# Substitutions in a minibinder against a Marinimicrobia 5'-nucleotidase domain protein

The target is a 5'-nucleotidase C-terminal domain-containing protein from a Marinimicrobia bacterium, possibly one domain of the full chain.

Target sequence: MGGLARKATIIENLSNQNINPIVLDAGDLFFKKDKIEPGITTDIAKINANIIVESFNKMGCDAFSPGSKDFASGLKFLKSLEKKSNFPFISANLANKKGELLFQPYVINKHKGNRVAIVGLTSEFVSSEVTVLEPILALQNIVNKIGSDADLLILLFNASDSDLNNLYSSQIPVDFVLRSKGRVRSSDGGSKIPTYSAGDRGKIIYRFDLNLVDSNLPFIDIAWSENTNDRINSRLNKMKKGDESAVLEFLYKDDPATLNRIKNYKNQLEMANQLLENAINTVGFSKIELGKTVFDRPDILKIVDRGKVKIKDISGPPIGPILPPQPDHKGRMPGDAHYNHNH

Starting binder, 94 residues: MEVEVSLTRDEDGRLVLRAVLSSEEGGIEVDRERRFAPDASVAELFEAEPELFDSAAEEFAERLGDPLLERGLRKELQRKLYEVLERVAAEQAR

Here is the predicted structure of the unmutated complex.
Amino acid sequence: MGGLARKATIIENLSNQNINPIVLDAGDLFFKKDKIEPGITTDIAKINANIIVESFNKMGCDAFSPGSKDFASGLKFLKSLEKKSNFPFISANLANKKGELLFQPYVINKHKGNRVAIVGLTSEFVSSEVTVLEPILALQNIVNKIGSDADLLILLFNASDSDLNNLYSSQIPVDFVLRSKGRVRSSDGGSKIPTYSAGDRGKIIYRFDLNLVDSNLPFIDIAWSENTNDRINSRLNKMKKGDESAVLEFLYKDDPATLNRIKNYKNQLEMANQLLENAINTVGFSKIELGKTVFDRPDILKIVDRGKVKIKDISGPPIGPILPPQPDHKGRMPGDAHYNHNH
Amino acid sequence: MEVEVSLTRDEDGRLVLRAVLSSEEGGIEVDRERRFAPDASVAELFEAEPELFDSAAEEFAERLGDPLLERGLRKELQRKLYEVLERVAAEQAR
């Protein structure tokens, strides 16, 4: 639950700057495991899921795409969360056993004169309640329905690597992928759709700045190109061996293999710069750390604190051997030997 | 369905930018190319997109009977051009 109140502060600050971000979640939001032990563990997990919904309702969320782990307490519970939510749960390919979609397949948001289509998609998983329709075919059907009604398309994809590869070879006009699995931080280069995975915790907000100029052109990932340039420049600087004034071609004039490597690096730098200069639509990536300088937004903190109280009330004192009073793991010594309430 | 972009040199040393879109299931292939001066700039290659890539994507989508495919094909062709240019830069530095 950490970071929800700080996250809300950052989102509010951006809105106060008239940025008005689109806030999205690509799945595996409510639960961290496919299965949860019955009893108190499940009850705690459900309380935490409701805290997330209540918090998102206050801070704002534009769309959520259920992932496989979001079904860990069953379809009925997930639908109960949807009913409490003021933001859409979207999926183009999660269906009941009769093949009927469980959630609306997409939304179109207007943002500063642009029509932003947001589609939810989930890779195959085994369920007694859910049929996962083949994701690439389902996506194609939804894109056909959207037609020319969108200027860009964002895909929220709880994706296997195999389905991502199928997407990349599909020629479906997806502009950006937010993935809820894997560790991909940027696209694999010019032939692939920019794809980022969210982190596994609420310690960092990932911010993407999509600059749309021409809806018929792809987005070029600036962060990947900049990191590549930095890596090559670092290697070239190391070849100077601490002499900032060194001319590499002169320093290595008698070493043809090294001269060729220097030429290769310089050609790669020049091409990377030319590709950036010719980019029309761009994706910028940055991280916003939720550190000590980010205060907790009071209304969200209140929601989190009420949830902690509910969890404490159903958890009760530890059950086990009777022992002498022990210090609280959070550094509080129980004097009257209390660790989470006066008992 | 496959989308290929290549950049080669002809017998006169001119740069040849080629786009090939193919579907074995439909027996359809669209093959377009543009020739440039031997020292053509990257900007000149990207300026060819309206004539080369758009016309190829439009014809291929029309022959498949799926006009909504055209936009995705245009984007893929552009992405492939980025990949080819990165590869050529790395190889020419040997």

The site combines target loops around Ala150, Gln171, Ser191 and Pro218 with a helical surface bearing Met271 and Leu275. The binder meets it mainly through helix 2, supported by helix 1. Below, residues numbered up to 94 are the binder's, and higher numbers are the target's.

All complexes here are models, and the binding outcomes are predicted from them rather than measured. Each mutant is built on, and compared with, the best design so far, called the baseline.

## E49Q

Glu49, in helix 1, only grazes target Leu217. The glutamine mutant is a better predicted binder and becomes the baseline. The contact stays just as faint, so the benefit may come from removing a negative charge.

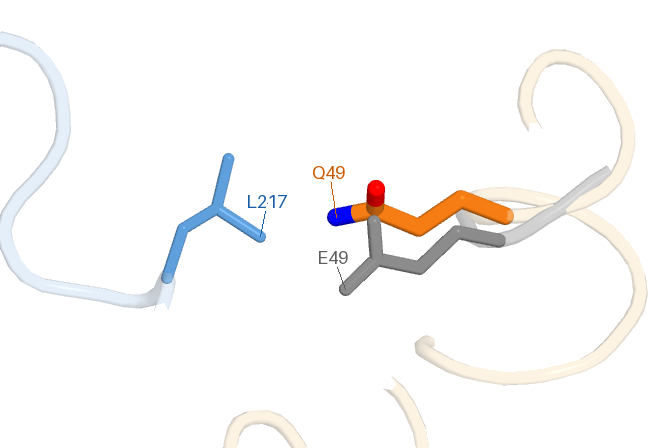
E49Q beside Leu217, with the old side chain in gray, the new one in orange and target residues in blue. Each close-up shows one of several predicted models, with close polar atoms joined by dashes; the discussion ignores those that don't recur across predictions.

## R71Y

Arg71, in helix 2, hydrogen bonds to the backbone of target Ala150. Tyrosine here is expected to reduce affinity sharply, and the baseline stands. The mutant has no reliable modeled pose. A rigid, neutral ring probably cannot replace a long, positive hydrogen-bond donor near the target's Asp151 and Asp175.

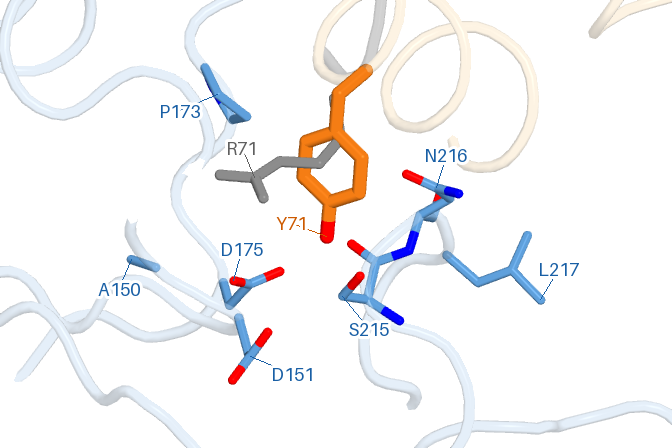
R71Y laid onto the baseline's pose, near Ala150, Asp151, Asp175 and Ser215.

## E76Q

Glu76 of helix 2 rests against target Gln171. Its amide counterpart is expected to enhance affinity and is carried forward. Gln76 lightly brushes Tyr168, Ser169 and Ser170. With no firm new contact, a plausible reason is that a neutral group able to donate hydrogen bonds suits this polar stretch better than a carboxylate.

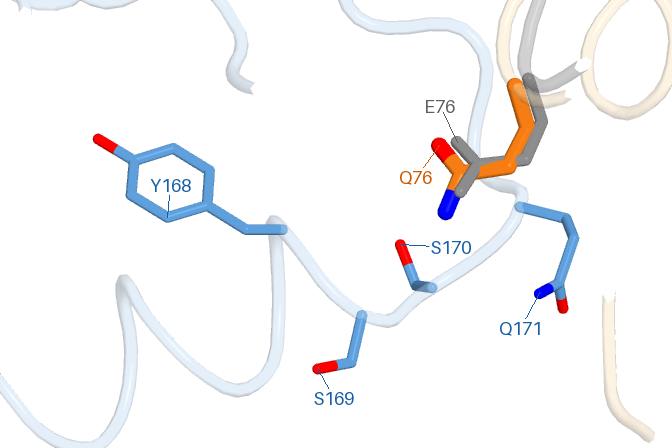
E76Q with target Tyr168, Ser169, Ser170 and Gln171.

## A89H

Late in helix 2, Ala89 sits against target Gln268 and Met271. Histidine makes a poorer predicted binder and is dropped. His89 keeps Met271 but not Gln268, and Leu85 loses its contact with Leu275. The ring may be too bulky for the helices to lie close together.

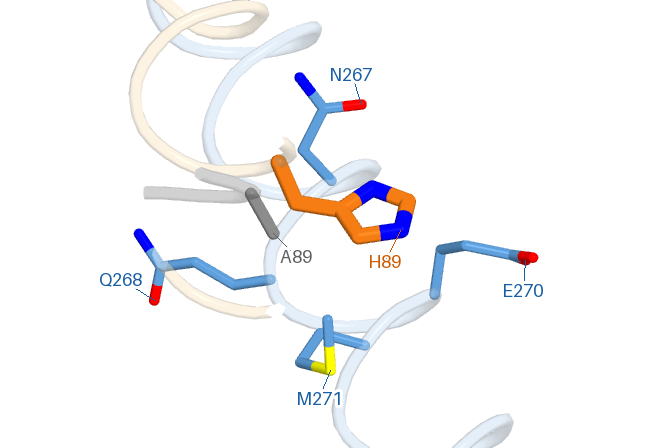
A89H with target Asn267, Gln268 and Met271.

## A43P

Ala43, in helix 1, has only a glancing contact with target Asn278. Proline is expected to reduce affinity, so alanine stays. Pro43 skims Gln274 and Asn278, which does not explain the loss. Its constrained backbone may disturb the helix.

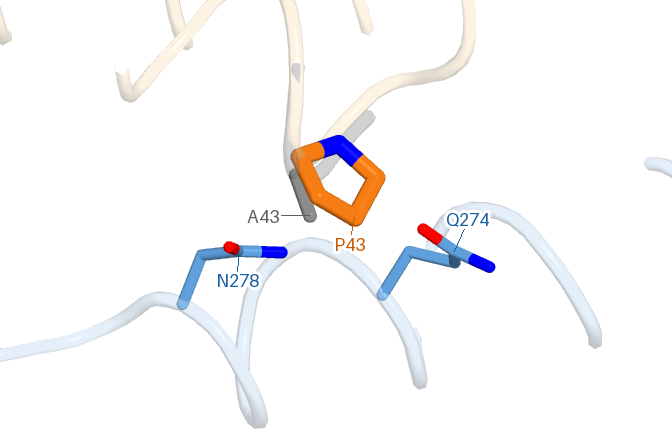
A43P with target Gln274 and Asn278.

## E86Y

Glu86 in helix 2 lies against target Trp224 and Leu275. With tyrosine, predicted affinity is essentially unchanged, and the baseline stays. Tyr86 contacts Trp224, Thr228 and Gln268 and hydrogen bonds to Arg231, while Ala89 gains Asn267. Losing Leu275 may offset these additions.

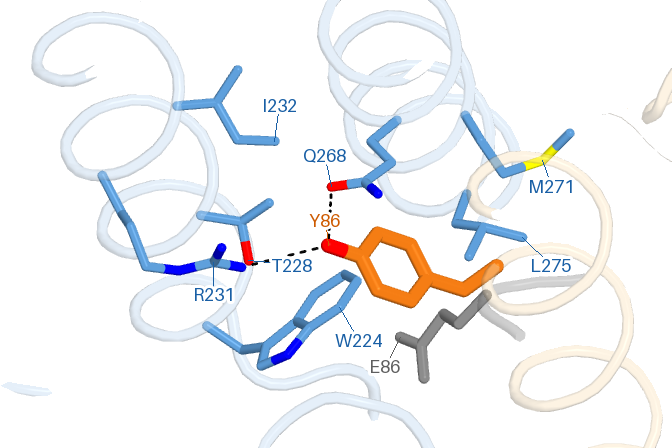
E86Y with target Trp224, Thr228, Arg231, Gln268 and Leu275.

## F46Y

Phe46 of helix 1 packs against target Leu275 and Asn278. The tyrosine mutant is a much poorer predicted binder and is discarded. It yields no trustworthy pose, so the cause is uncertain, but the added hydroxyl may lack room or a hydrogen-bond partner.

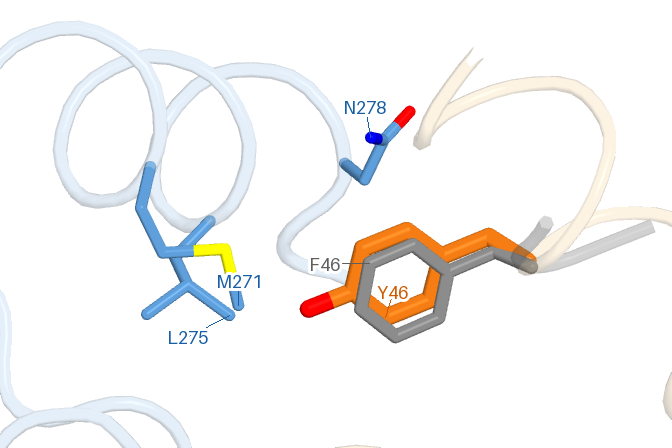
F46Y with target Met271, Leu275 and Asn278.

## A90L

Ala90, near the end of helix 2, just reaches target Gln268. Leucine leaves predicted affinity about level and is not adopted. Its contact is equally slight, suggesting that the extra bulk finds nothing to fill. Elsewhere, Gln76 hydrogen bonds to Gln171 and Tyr82 to the Ala279 backbone, without evident benefit.

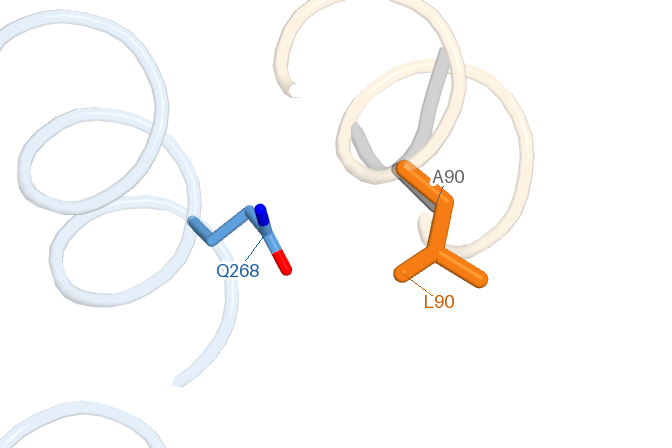
A90L with target Gln268.

## A89G

This substitution removes the methyl group that Ala89 sets against target Gln268 and Met271. The mutant is a comparable predicted binder, and alanine remains. Gly89 only brushes Asn264, Gln268 and Met271, while Gln76 hydrogen bonds to Gln171 and Glu86 to the Gly190 backbone. Together with histidine, this suggests that staying small matters more here than the methyl's packing.

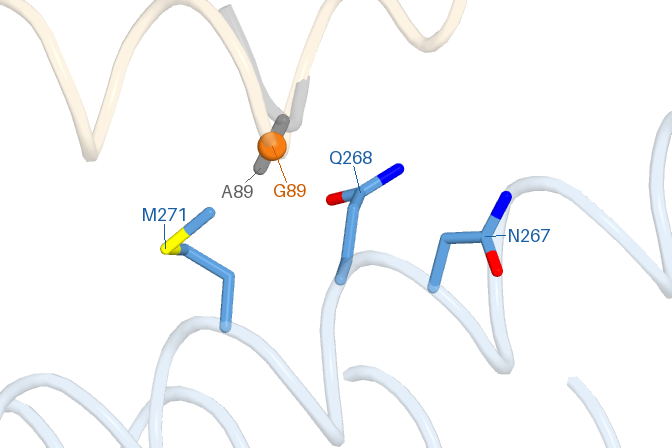
A89G with target Asn267, Gln268 and Met271.

## Q49L

Gln49 makes marginal contact with target Leu217. Leucine is expected to leave affinity much the same, so glutamine is retained. Leu49 has no consistent target contact. Two different neutral residues thus perform alike, supporting the idea that shedding glutamate's charge is what helps.

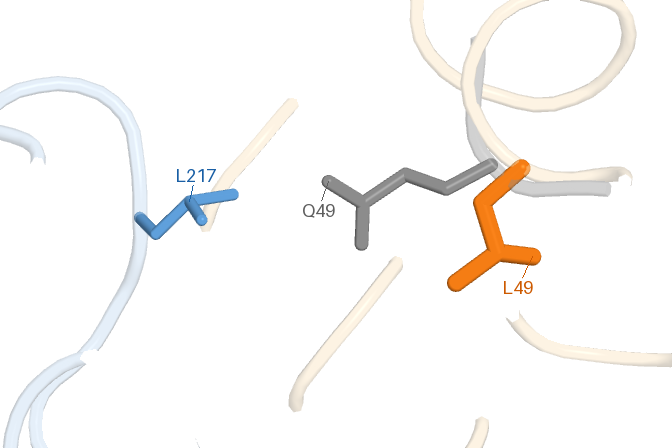
Q49L with target Leu217.

## Q78W

Gln78, midway along helix 2, leans on target Pro218. Tryptophan is expected to reduce affinity and is not kept. The indole adds Leu217 and Ile280, and Gln76 hydrogen bonds to Gln171, but Arg71 loses Pro173 and Ala89 loses Gln268. Accommodating the ring may shift the helix.

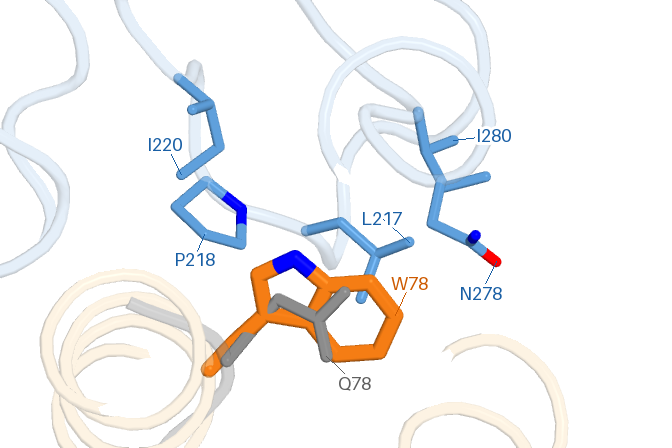
Q78W with target Leu217, Pro218, Ile220 and Ile280.

## L73I

In helix 2, Leu73 touches target Gln171. Isoleucine gives a poorer predicted binder, leaving the baseline in place. Ile73 holds no lasting target contact. Branching nearer the backbone probably costs reach, and it is also less favorable in a helix.

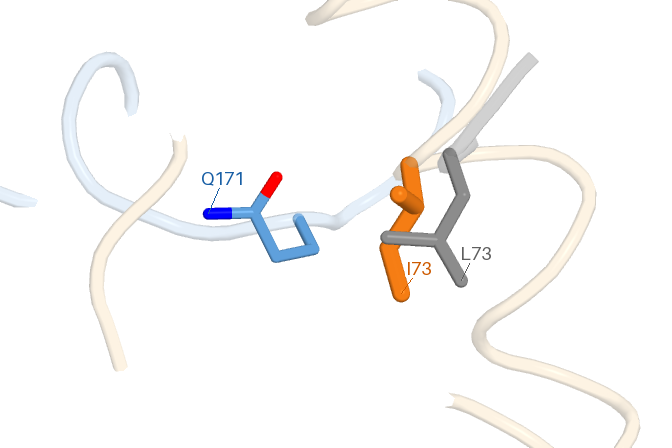
L73I with target Gln171.

## E86W

Tryptophan replaces Glu86, which packs against target Trp224 and Leu275. This mutant is a better predicted binder and takes over as the baseline. Trp86 keeps those contacts and adds Thr228, Gln268, Met271 and Ala272, while Gln76 packs against and hydrogen bonds to Gln171. The broad indole seems to fill a largely hydrophobic space between target helices, engaging Met271 and Leu275 as tyrosine does not.

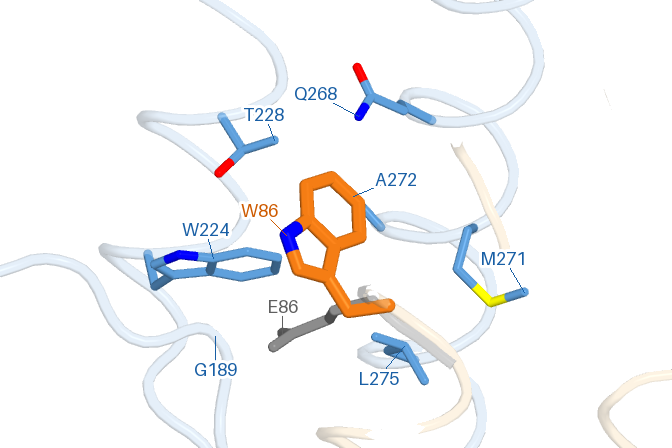
E86W with target Trp224, Thr228, Gln268, Met271, Ala272 and Leu275.

## Q78W alongside Trp86

In the new baseline, Gln78 still rests on target Pro218. Tryptophan is again expected to reduce affinity and is set aside. It reaches Leu217 and Ile280 as before. This time Gln92 gains a backbone hydrogen bond to Asn264, and Gln76 stops packing against Gln171. The contacts lost differ between backgrounds, so the mechanism is unclear, though both results suggest the ring is too large.

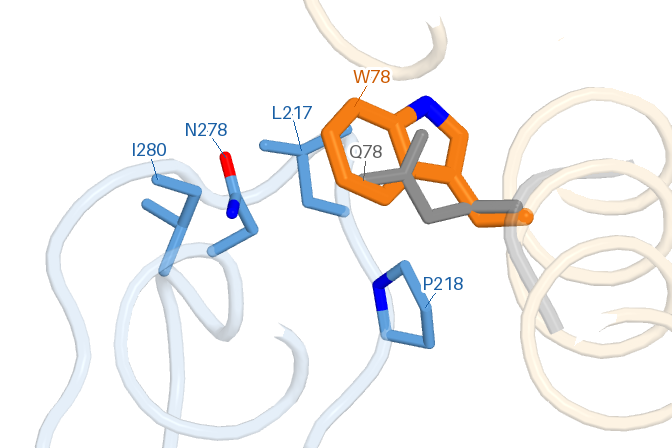
Q78W with target Leu217, Pro218, Asn278 and Ile280.

## Y82R

Tyr82 of helix 2 contacts target Gly190, Ile220 and Leu275 and hydrogen bonds to the Leu275 backbone. Arginine is expected to enhance affinity and joins the baseline. Arg82 preserves these interactions and also bonds to the Asn278 backbone. Its guanidinium probably suits the carbonyls exposed at the end of this target helix. Elsewhere, Gln76 switches its hydrogen bond from Gln171 to the Tyr168 backbone, and Arg79 loses Ile193.

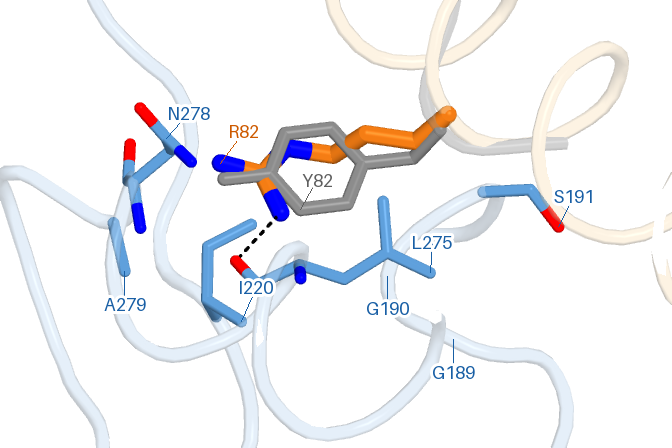
Y82R with target Gly190, Ile220, Leu275 and Asn278.

## R82F

Arg82 packs against target Gly190, Ile220 and Leu275 and bonds to the backbone of Leu275 and Asn278. Phenylalanine makes a far poorer predicted binder, so arginine stays. Phe82 touches Ile220, Leu275 and Ala279 but cannot form those bonds. Gln49 also loses Leu217, and Arg71 trades its Asn216 bond and Ser215 packing for a bond to the Ser215 backbone. Since tyrosine and arginine both donate hydrogen bonds, the missing donor is the likeliest cause.

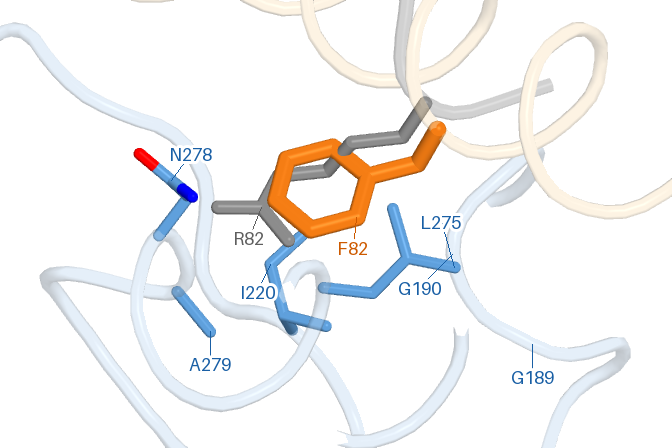
R82F with target Gly190, Ile220, Leu275, Asn278 and Ala279.

## V42P

Val42, in helix 1, lies against target Met271 and Gln274. Predicted affinity hardly moves with proline, and valine is kept. Pro42 maintains the same contacts, though Ala89 loses Gln268. A compact nonpolar residue seems sufficient, and this position may accommodate proline's backbone better than position 43 does.

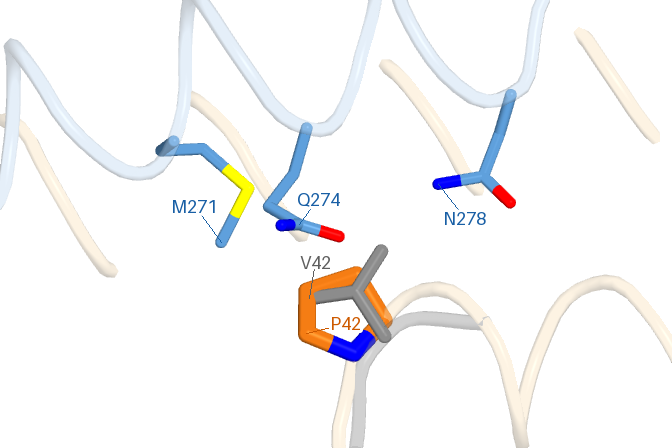
V42P with target Met271, Gln274 and Asn278.

## The resulting design

The best design carries E49Q, E76Q, Y82R and E86W. It is a far better predicted binder than the starting sequence, and its interface is modeled with confidence.

Final sequence: MEVEVSLTRDEDGRLVLRAVLSSEEGGIEVDRERRFAPDASVAELFEAQPELFDSAAEEFAERLGDPLLERGLRKQLQRKLREVLWRVAAEQAR

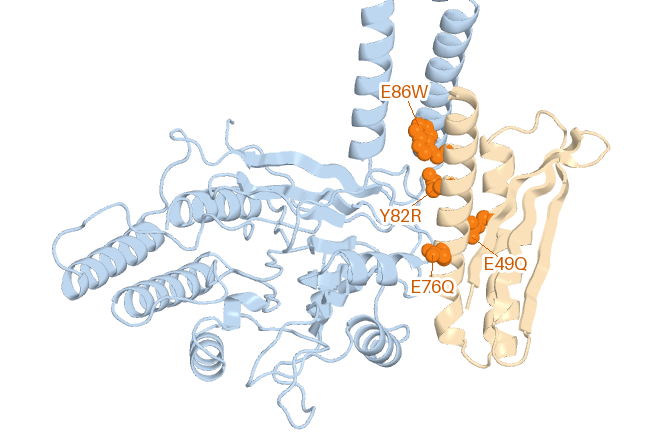
The whole final complex, with the target in pale blue, the binder in pale orange and the substituted side chains as orange spheres.

## What the predictions favor

Against the target's loops, the predictions favor long, positive hydrogen-bond donors. Arg71 bonds to the Ala150 backbone and Asn216, and tyrosine is a very poor replacement. Lys75 forms a salt bridge with Asp175, and Arg79 bonds to the Val174 backbone, although neither is tested by substitution. Position 82 needs a donor for the backbone around Leu275 and Asn278, with arginine preferred to tyrosine.

The helical surface favors well-fitted hydrophobic groups: Trp86 between Trp224, Met271 and Leu275, and Phe46 against Leu275. Position 89 should stay small, while position 42 accepts valine or proline. Near Gln171, leucine is preferred at 73, and neutral side chains do better than glutamate at both 76 and the peripheral position 49.

The models argue against a hydroxyl on Phe46, proline at 43, isoleucine at 73, tryptophan at 78, histidine at 89 and, especially, phenylalanine at 82. Extra contacts alone are a poor guide, since Trp78 and Tyr86 both touch more of the target without improving predicted affinity.